# Mutating a nanobody against a bacterial hemerythrin-like domain-containing protein

Target sequence: MKVEWNKSLETGIGIIDDQHKKLIERIDAFVQAVNNDDIEVIEDTVDYLIGYTIQHFGAEELIMIRNGYAGFKEHRDKHSSFINMVYEAKKSLLNKELTKEQIHHMRDELLSWTVEHIMTYDKIMTEKINKKI

Starting nanobody, numbered sequentially like the target: EVQLLESGGGEVQPGGSLRLSCAASGFTFLVLLQSWYRQAPGKQREWVSHISGSGNTHYAESVKGRFTISRDNAKNTLYLQMSSLRAEDTAVYYCARYELTDDGIQEVWGQGTLVTVKP

Predicted structure:
Amino acid sequence: MKVEWNKSLETGIGIIDDQHKKLIERIDAFVQAVNNDDIEVIEDTVDYLIGYTIQHFGAEELIMIRNGYAGFKEHRDKHSSFINMVYEAKKSLLNKELTKEQIHHMRDELLSWTVEHIMTYDKIMTEKINKKI
Amino acid sequence: EVQLLESGGGEVQPGGSLRLSCAASGFTFLVLLQSWYRQAPGKQREWVSHISGSGNTHYAESVKGRFTISRDNAKNTLYLQMSSLRAEDTAVYYCARYELTDDGIQEVWGQGTLVTVKP
Repeated sequence: MKVEWNKSLETGIGIIDDQHKKLIERIDAFVQAVNNDDIEVIEDTVDYLIGYTIQHFGAEELIMIRNGYAGFKEHRDKHSSFINMVYEAKKSLLNKELTKEQIHHMRDELLSWTVEHIMTYDKIMTEKINKKI
Repeated sequence: EVQLLESGGGEVQPGGSLRLSCAASGFTFLVLLQSWYRQAPGKQREWVSHISGSGNTHYAESVKGRFTISRDNAKNTLYLQMSSLRAEDTAVYYCARYELTDDGIQEVWGQGTLVTVKP
């Protein structure tokens, strides 16, 4: 199971799309670590994912503010919720609180959340920004 | 390879209801997102609704309160319940799916089913 970028995920804003590609790469690294049962790599990939996610969401929020996007608050609330989810996952991993099945579920939730967010919130945002003259 | 087949389209009067189905066949490791889109004659395809792998639903503003997306995982089938139909809902309706496969994240589309709302 390899997580690779699909062009259909493109929003049409180049810097966002570039950052989404890097986000997918970090998720793939996490997925591969989970599939290999490599606990140290799992912890490392979660750290890199948290760091990159904060940076990426910050960039999206600045784009929303710069363009006066009306959906900013709801979109930012989704970003905050995801960061909290990944942070709680990291805490559980460090405390050895998760079974192998729970780690696999966390992997699937991260993937599902990312695709849902891109295809819903990010595409609505970029479509409205691109339609403004 | 996953294949999607829509059904349930047809002609209705304004204010009427239809239920669209999208049957999926084939194997996938993980369904990430399932969606309905529509395309009116001479217009760009537009998003109607998403349902996530965890069951979260999303709707375009133009259909909120009138359309309901749902699924039956045992039958591997996606649904769109449409009510209070209007002339502007006339379109070919497509289901789509985002799924994880050995080749990465893949987008799969159905062939479409026509919905016509007669004045």

The structures and binding effects described here are inferred by computation, not observed.

## Step 1: L33F

With L33F in place, predicted binding is weaker than for the starting design, which remains the parent. In CDR1, phenylalanine meets the same target residues as leucine: V115, E116 and M119. Nearby, binder H50 trades its hydrogen bond to the target's M119 backbone for one to E116. The ring may fit less comfortably, but the contacts give no clear explanation.

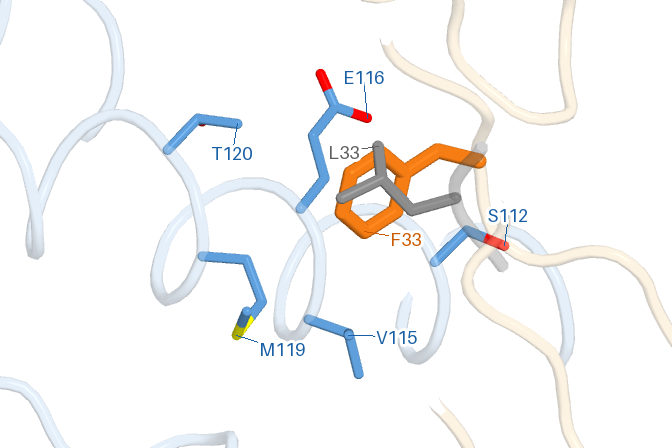
L33F beside target V115, E116 and M119, with the old side chain gray, the new one orange and target residues blue. These views use one predicted model apiece and draw its polar contacts as dashes; the text follows the consensus of the predictions, so the two can differ.

## Step 2: L32N, I105T and Q106H

Owing to these mutations, the modelled complex weakens sharply, with no reliable pose. In the parent, CDR1 L32 rests against target L111 and V115, while in CDR3, I105 covers target V3 and Q106 grazes target N6. Lost hydrophobic contact is a plausible cause, though no single mutation can be blamed.

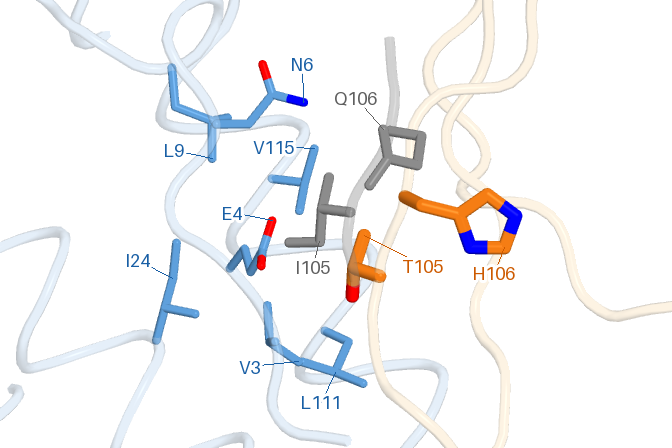
I105T and Q106H with target V3, E4 and N6.

## Step 3: I105N

For the I105N variant, predicted binding strength grows, and it becomes the parent. Asparagine keeps isoleucine's contact with target V3 and the main-chain hydrogen bond to target N6, while its amide adds a bond to the target's E4 backbone. That polar match probably helps, although contacts also change elsewhere, with the binder's L32 backbone now bonding to target S112.

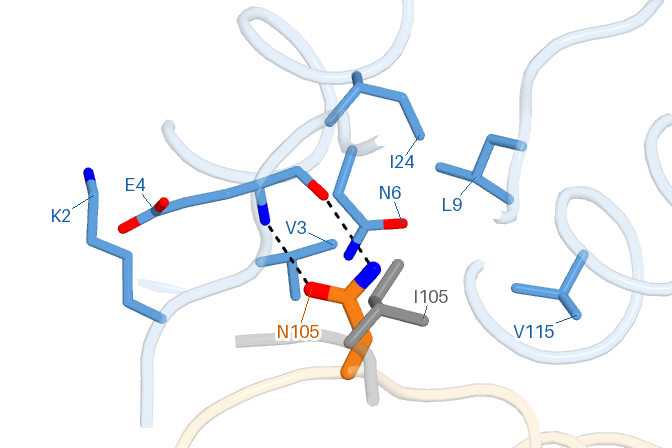
I105N with target V3, E4 and N6.

## Step 4: Y98R, L100Y and N105L

The binding outlook for this CDR3 combination is likely very negative, and no convincing complex forms. The parent's Y98 bonds to target S8 and lies against L9, V115 and M119, a greasy surface ill suited to arginine. N105L removes the amide that bonds to target E4, and L100Y enlarges the side chain beside target M1. Their effects cannot be separated here.

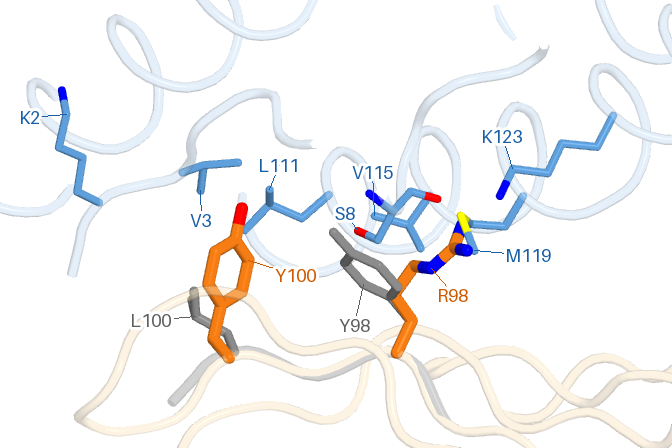
L100Y and Y98R laid onto the parent's pose, with target V3, S8, L111, V115 and M119.

## Step 5: L100Y

With L100Y alone, predicted binding is stronger than for the parent, and the mutation is carried forward. Leucine touches only target M1. Tyrosine also reaches target V3, V31 and L111, and hydrogen-bonds to N35 and the M1 backbone. Its longer reach across this largely hydrophobic patch may explain the gain, and it evidently does not cause the previous loss by itself.

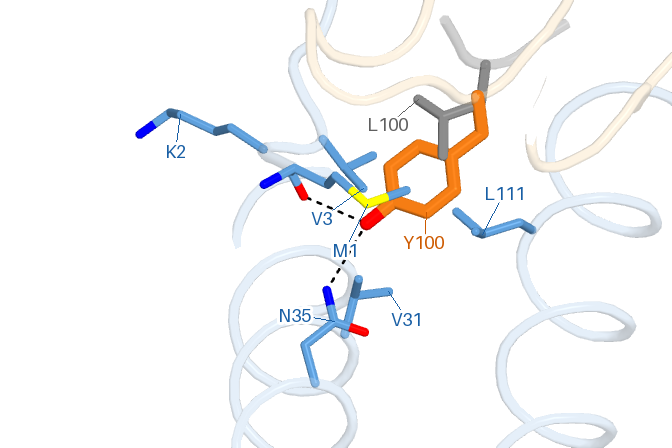
L100Y among target M1, V3, V31, N35 and L111.

## Step 6: H50Y, Y100V and T101W

These mutations greatly weaken the computed complex, leaving its geometry uncertain. Valine is probably too short to span tyrosine's patch. H50Y enlarges a CDR2 residue that sits against target M119 and T120, and T101W adds bulk where CDR3 only brushes target M1. Any of them could contribute.

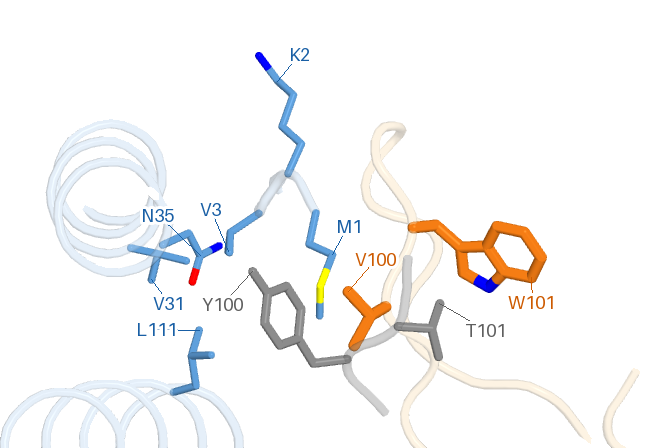
Y100V and T101W laid onto the parent's pose, near target M1, V3, V31 and L111.

## Step 7: Y98R, D102E and N105L

For this variant, expected binding strength shrinks drastically, and no dependable pose emerges. D102E lengthens a CDR3 acid beside target M1. The other mutations again remove the ring over target L9 and V115 and the amide facing E4. Their recurrence from step 4 casts suspicion on the pair without isolating either.

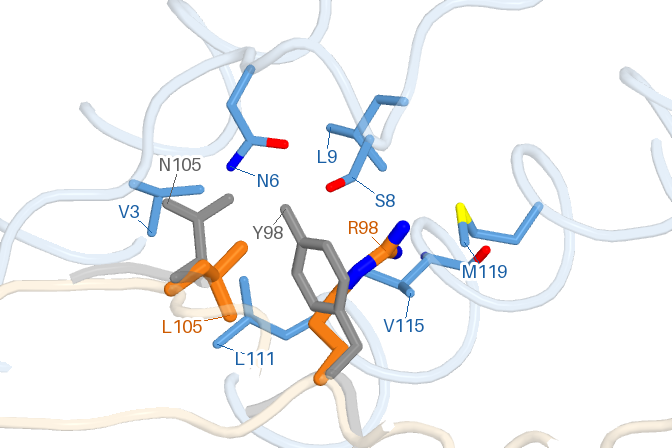
N105L and Y98R laid onto the parent's pose, with target V3, N6, L9 and V115.

## Step 8: F29L, D102E and N105L

The binding outlook is likely very negative, although a pose survives. In CDR1, L29 keeps phenylalanine's contact with target M1 but loses R107, and binder E102 still touches M1. Binder L105 only skims the surface, without the hydrogen bonds to target E4 and N6. That loss is a plausible cause, but the accompanying mutations may share the blame.

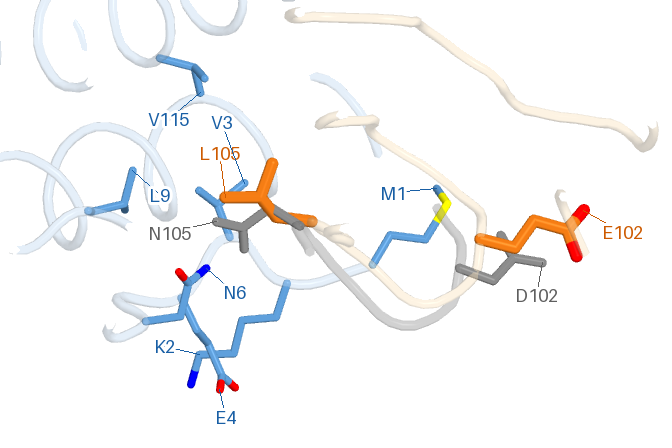
N105L and D102E with target M1, V3, E4 and N6.

## Step 9: L32R

With L32R in place, predicted binding is far weaker than for the parent, and the nanobody cannot be placed reliably. Leucine lies along the target helix at L111, S112 and V115. Arginine would bring a charge onto this mostly nonpolar face, where shedding its water is probably costly.

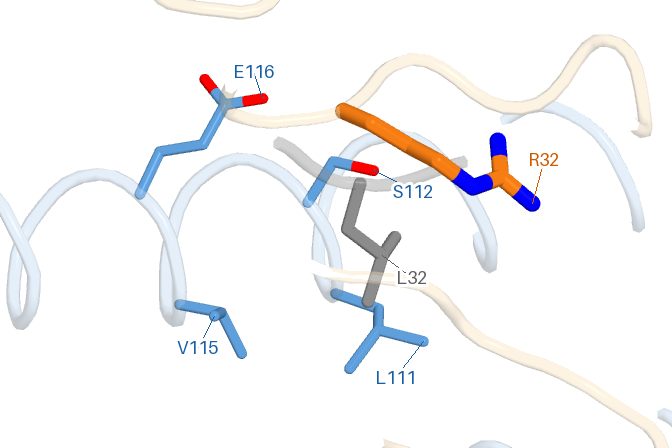
L32R beside target L111, S112, V115 and E116.

## Step 10: L32F

With L32F, the modelled complex holds about as well as before, so the parent stays. Phenylalanine covers the same target residues, L111, S112 and V115. Binder G53 and S54 gain hydrogen bonds to target E116, while binder L33 loses touch with V115 and E116, and binder F29 with target R107. These changes may roughly cancel.

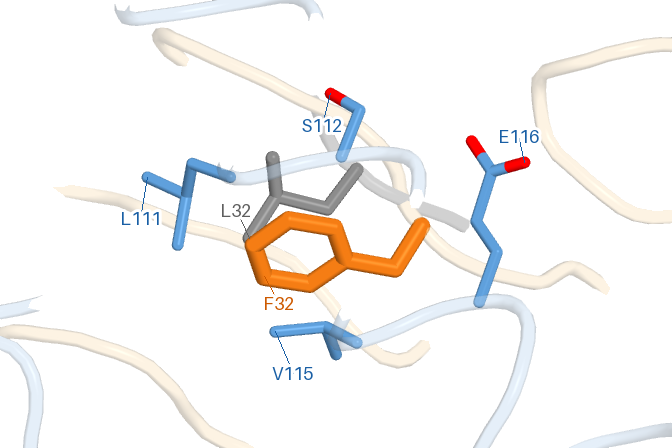
L32F beside target L111, S112, V115 and E116.

## Step 11: F29H, L32F and N56V

For this combination, predicted binding strength grows, and all three mutations enter the parent. Binder H29 keeps target M1 but gives up R107, and F32 extends leucine's footprint to target E116. In CDR2, N56V exchanges a hydrogen bond to target E116 for nonpolar contact with target Y121, while binder S54 takes up bonding to E116. Since L32F alone is neutral, the gain seems to need at least one of the other mutations.

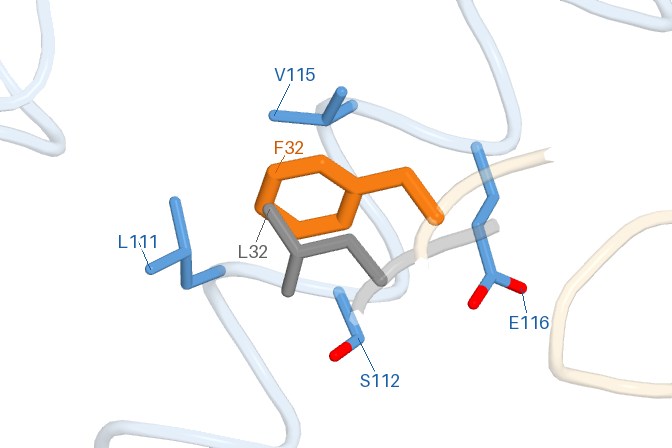
L32F in the combined variant, with target L111, S112, V115 and E116.

## Step 12: H50Y

The binding outlook for H50Y is likely very negative. Histidine sits against target T120. With tyrosine the pose shifts: the new ring touches target I54 and bonds to E61, while binder H29 loses target M1, and binder F32 and S52 lose target E116. The larger ring probably cannot be accommodated in the original arrangement.

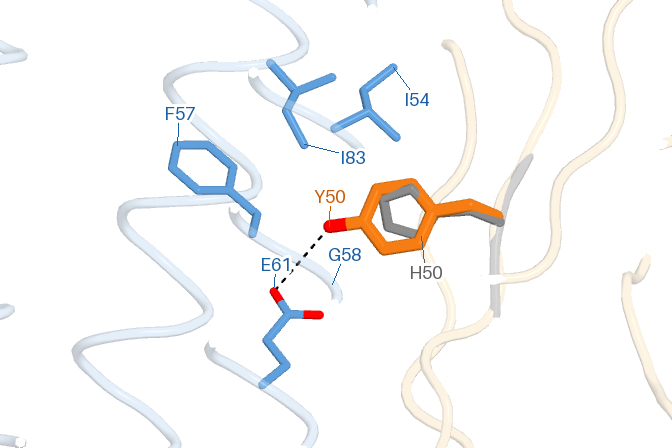
H50Y with the parent laid onto the new pose, near target I54, F57 and E61.

## Step 13: Y100M

With Y100M in place, predicted binding is about the same as for the parent, which keeps tyrosine. Methionine retains target M1 and V3 but loses L111 and the hydrogen bond to the M1 backbone. This suggests that a long side chain covering M1 and V3 matters more than the hydroxyl.

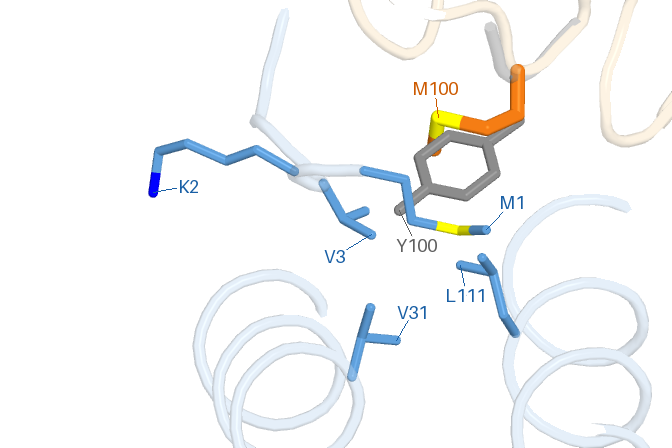
Y100M with target M1, V3, V31 and L111.

## Step 14: H29L, S52K and T101L

Owing to these mutations, the computed complex weakens severely and has no trustworthy pose. In the parent, H29 touches target M1, T101 just grazes it, and CDR2 S52 lies against target E116. Lysine could complement that glutamate, but may be too long for serine's place. The contacts do not identify the cause.

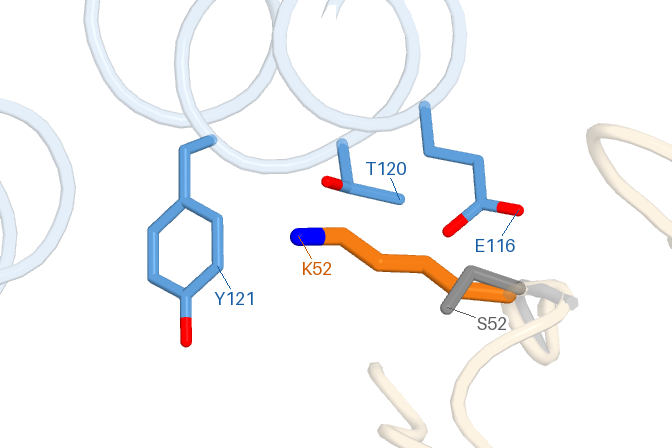
S52K laid onto the parent's pose, beside target E116, T120 and Y121.

## Step 15: L30N

For the L30N variant, predicted binding strength shrinks steeply, and no well-defined complex remains. This CDR1 leucine leans on target D108 and L111. Asparagine is similar in size but polar, so the loss probably reflects poorer hydrophobic cover for L111.

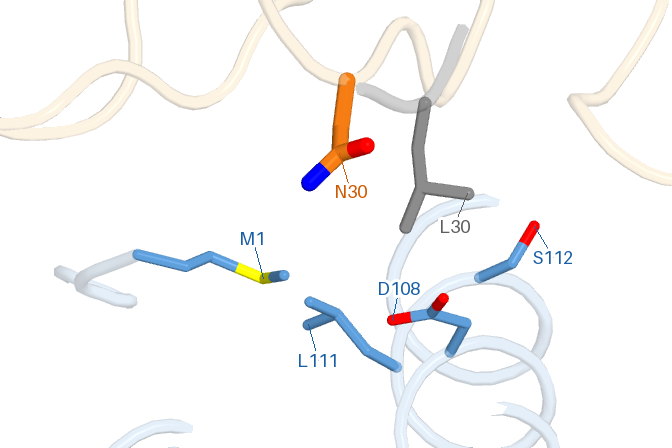
L30N with target M1, D108, L111 and S112.

## The resulting design

The best design carries F29H, L32F, N56V, L100Y and I105N. It has a confidently modelled interface and is predicted to bind far better than the starting nanobody.

Final sequence: EVQLLESGGGEVQPGGSLRLSCAASGFTHLVFLQSWYRQAPGKQREWVSHISGSGVTHYAESVKGRFTISRDNAKNTLYLQMSSLRAEDTAVYYCARYEYTDDGNQEVWGQGTLVTVKP

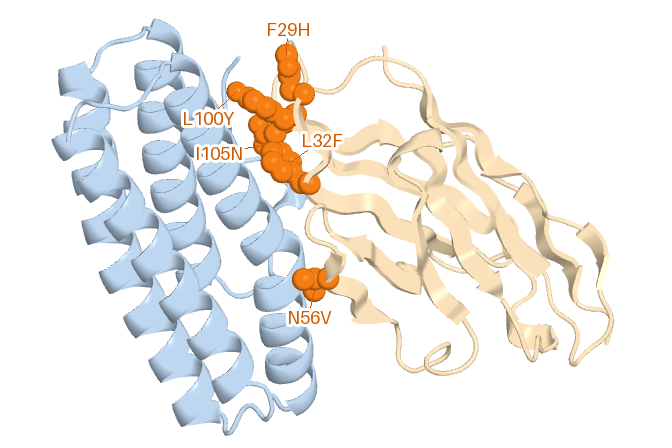
The final complex, with the target pale blue, the binder pale orange and the mutated side chains as orange spheres.

## What this target wants

The predictions favor hydrophobic CDR1 side chains along the target's helical surface from D108 to M119: leucine at binder positions 30 and 33, and leucine or phenylalanine at 32. In CDR3, they favor tyrosine or methionine at 100 to cover target M1 and V3, and asparagine at 105 to bond with the target's E4 backbone. Binder Y98, over target L9, V115 and M119, looks worth keeping, although it is only replaced in combinations. In CDR2, the favored design sets H50 against target T120, S54 in hydrogen bonds with target E116, and V56 against target Y121, with the separate worth of S54 and V56 untested.

The predictions disfavor arginine at binder position 32, asparagine at 30, phenylalanine at 33 and tyrosine at 50. Combinations containing Y98R, N105L or S52K also fare badly, though none of these is tested alone.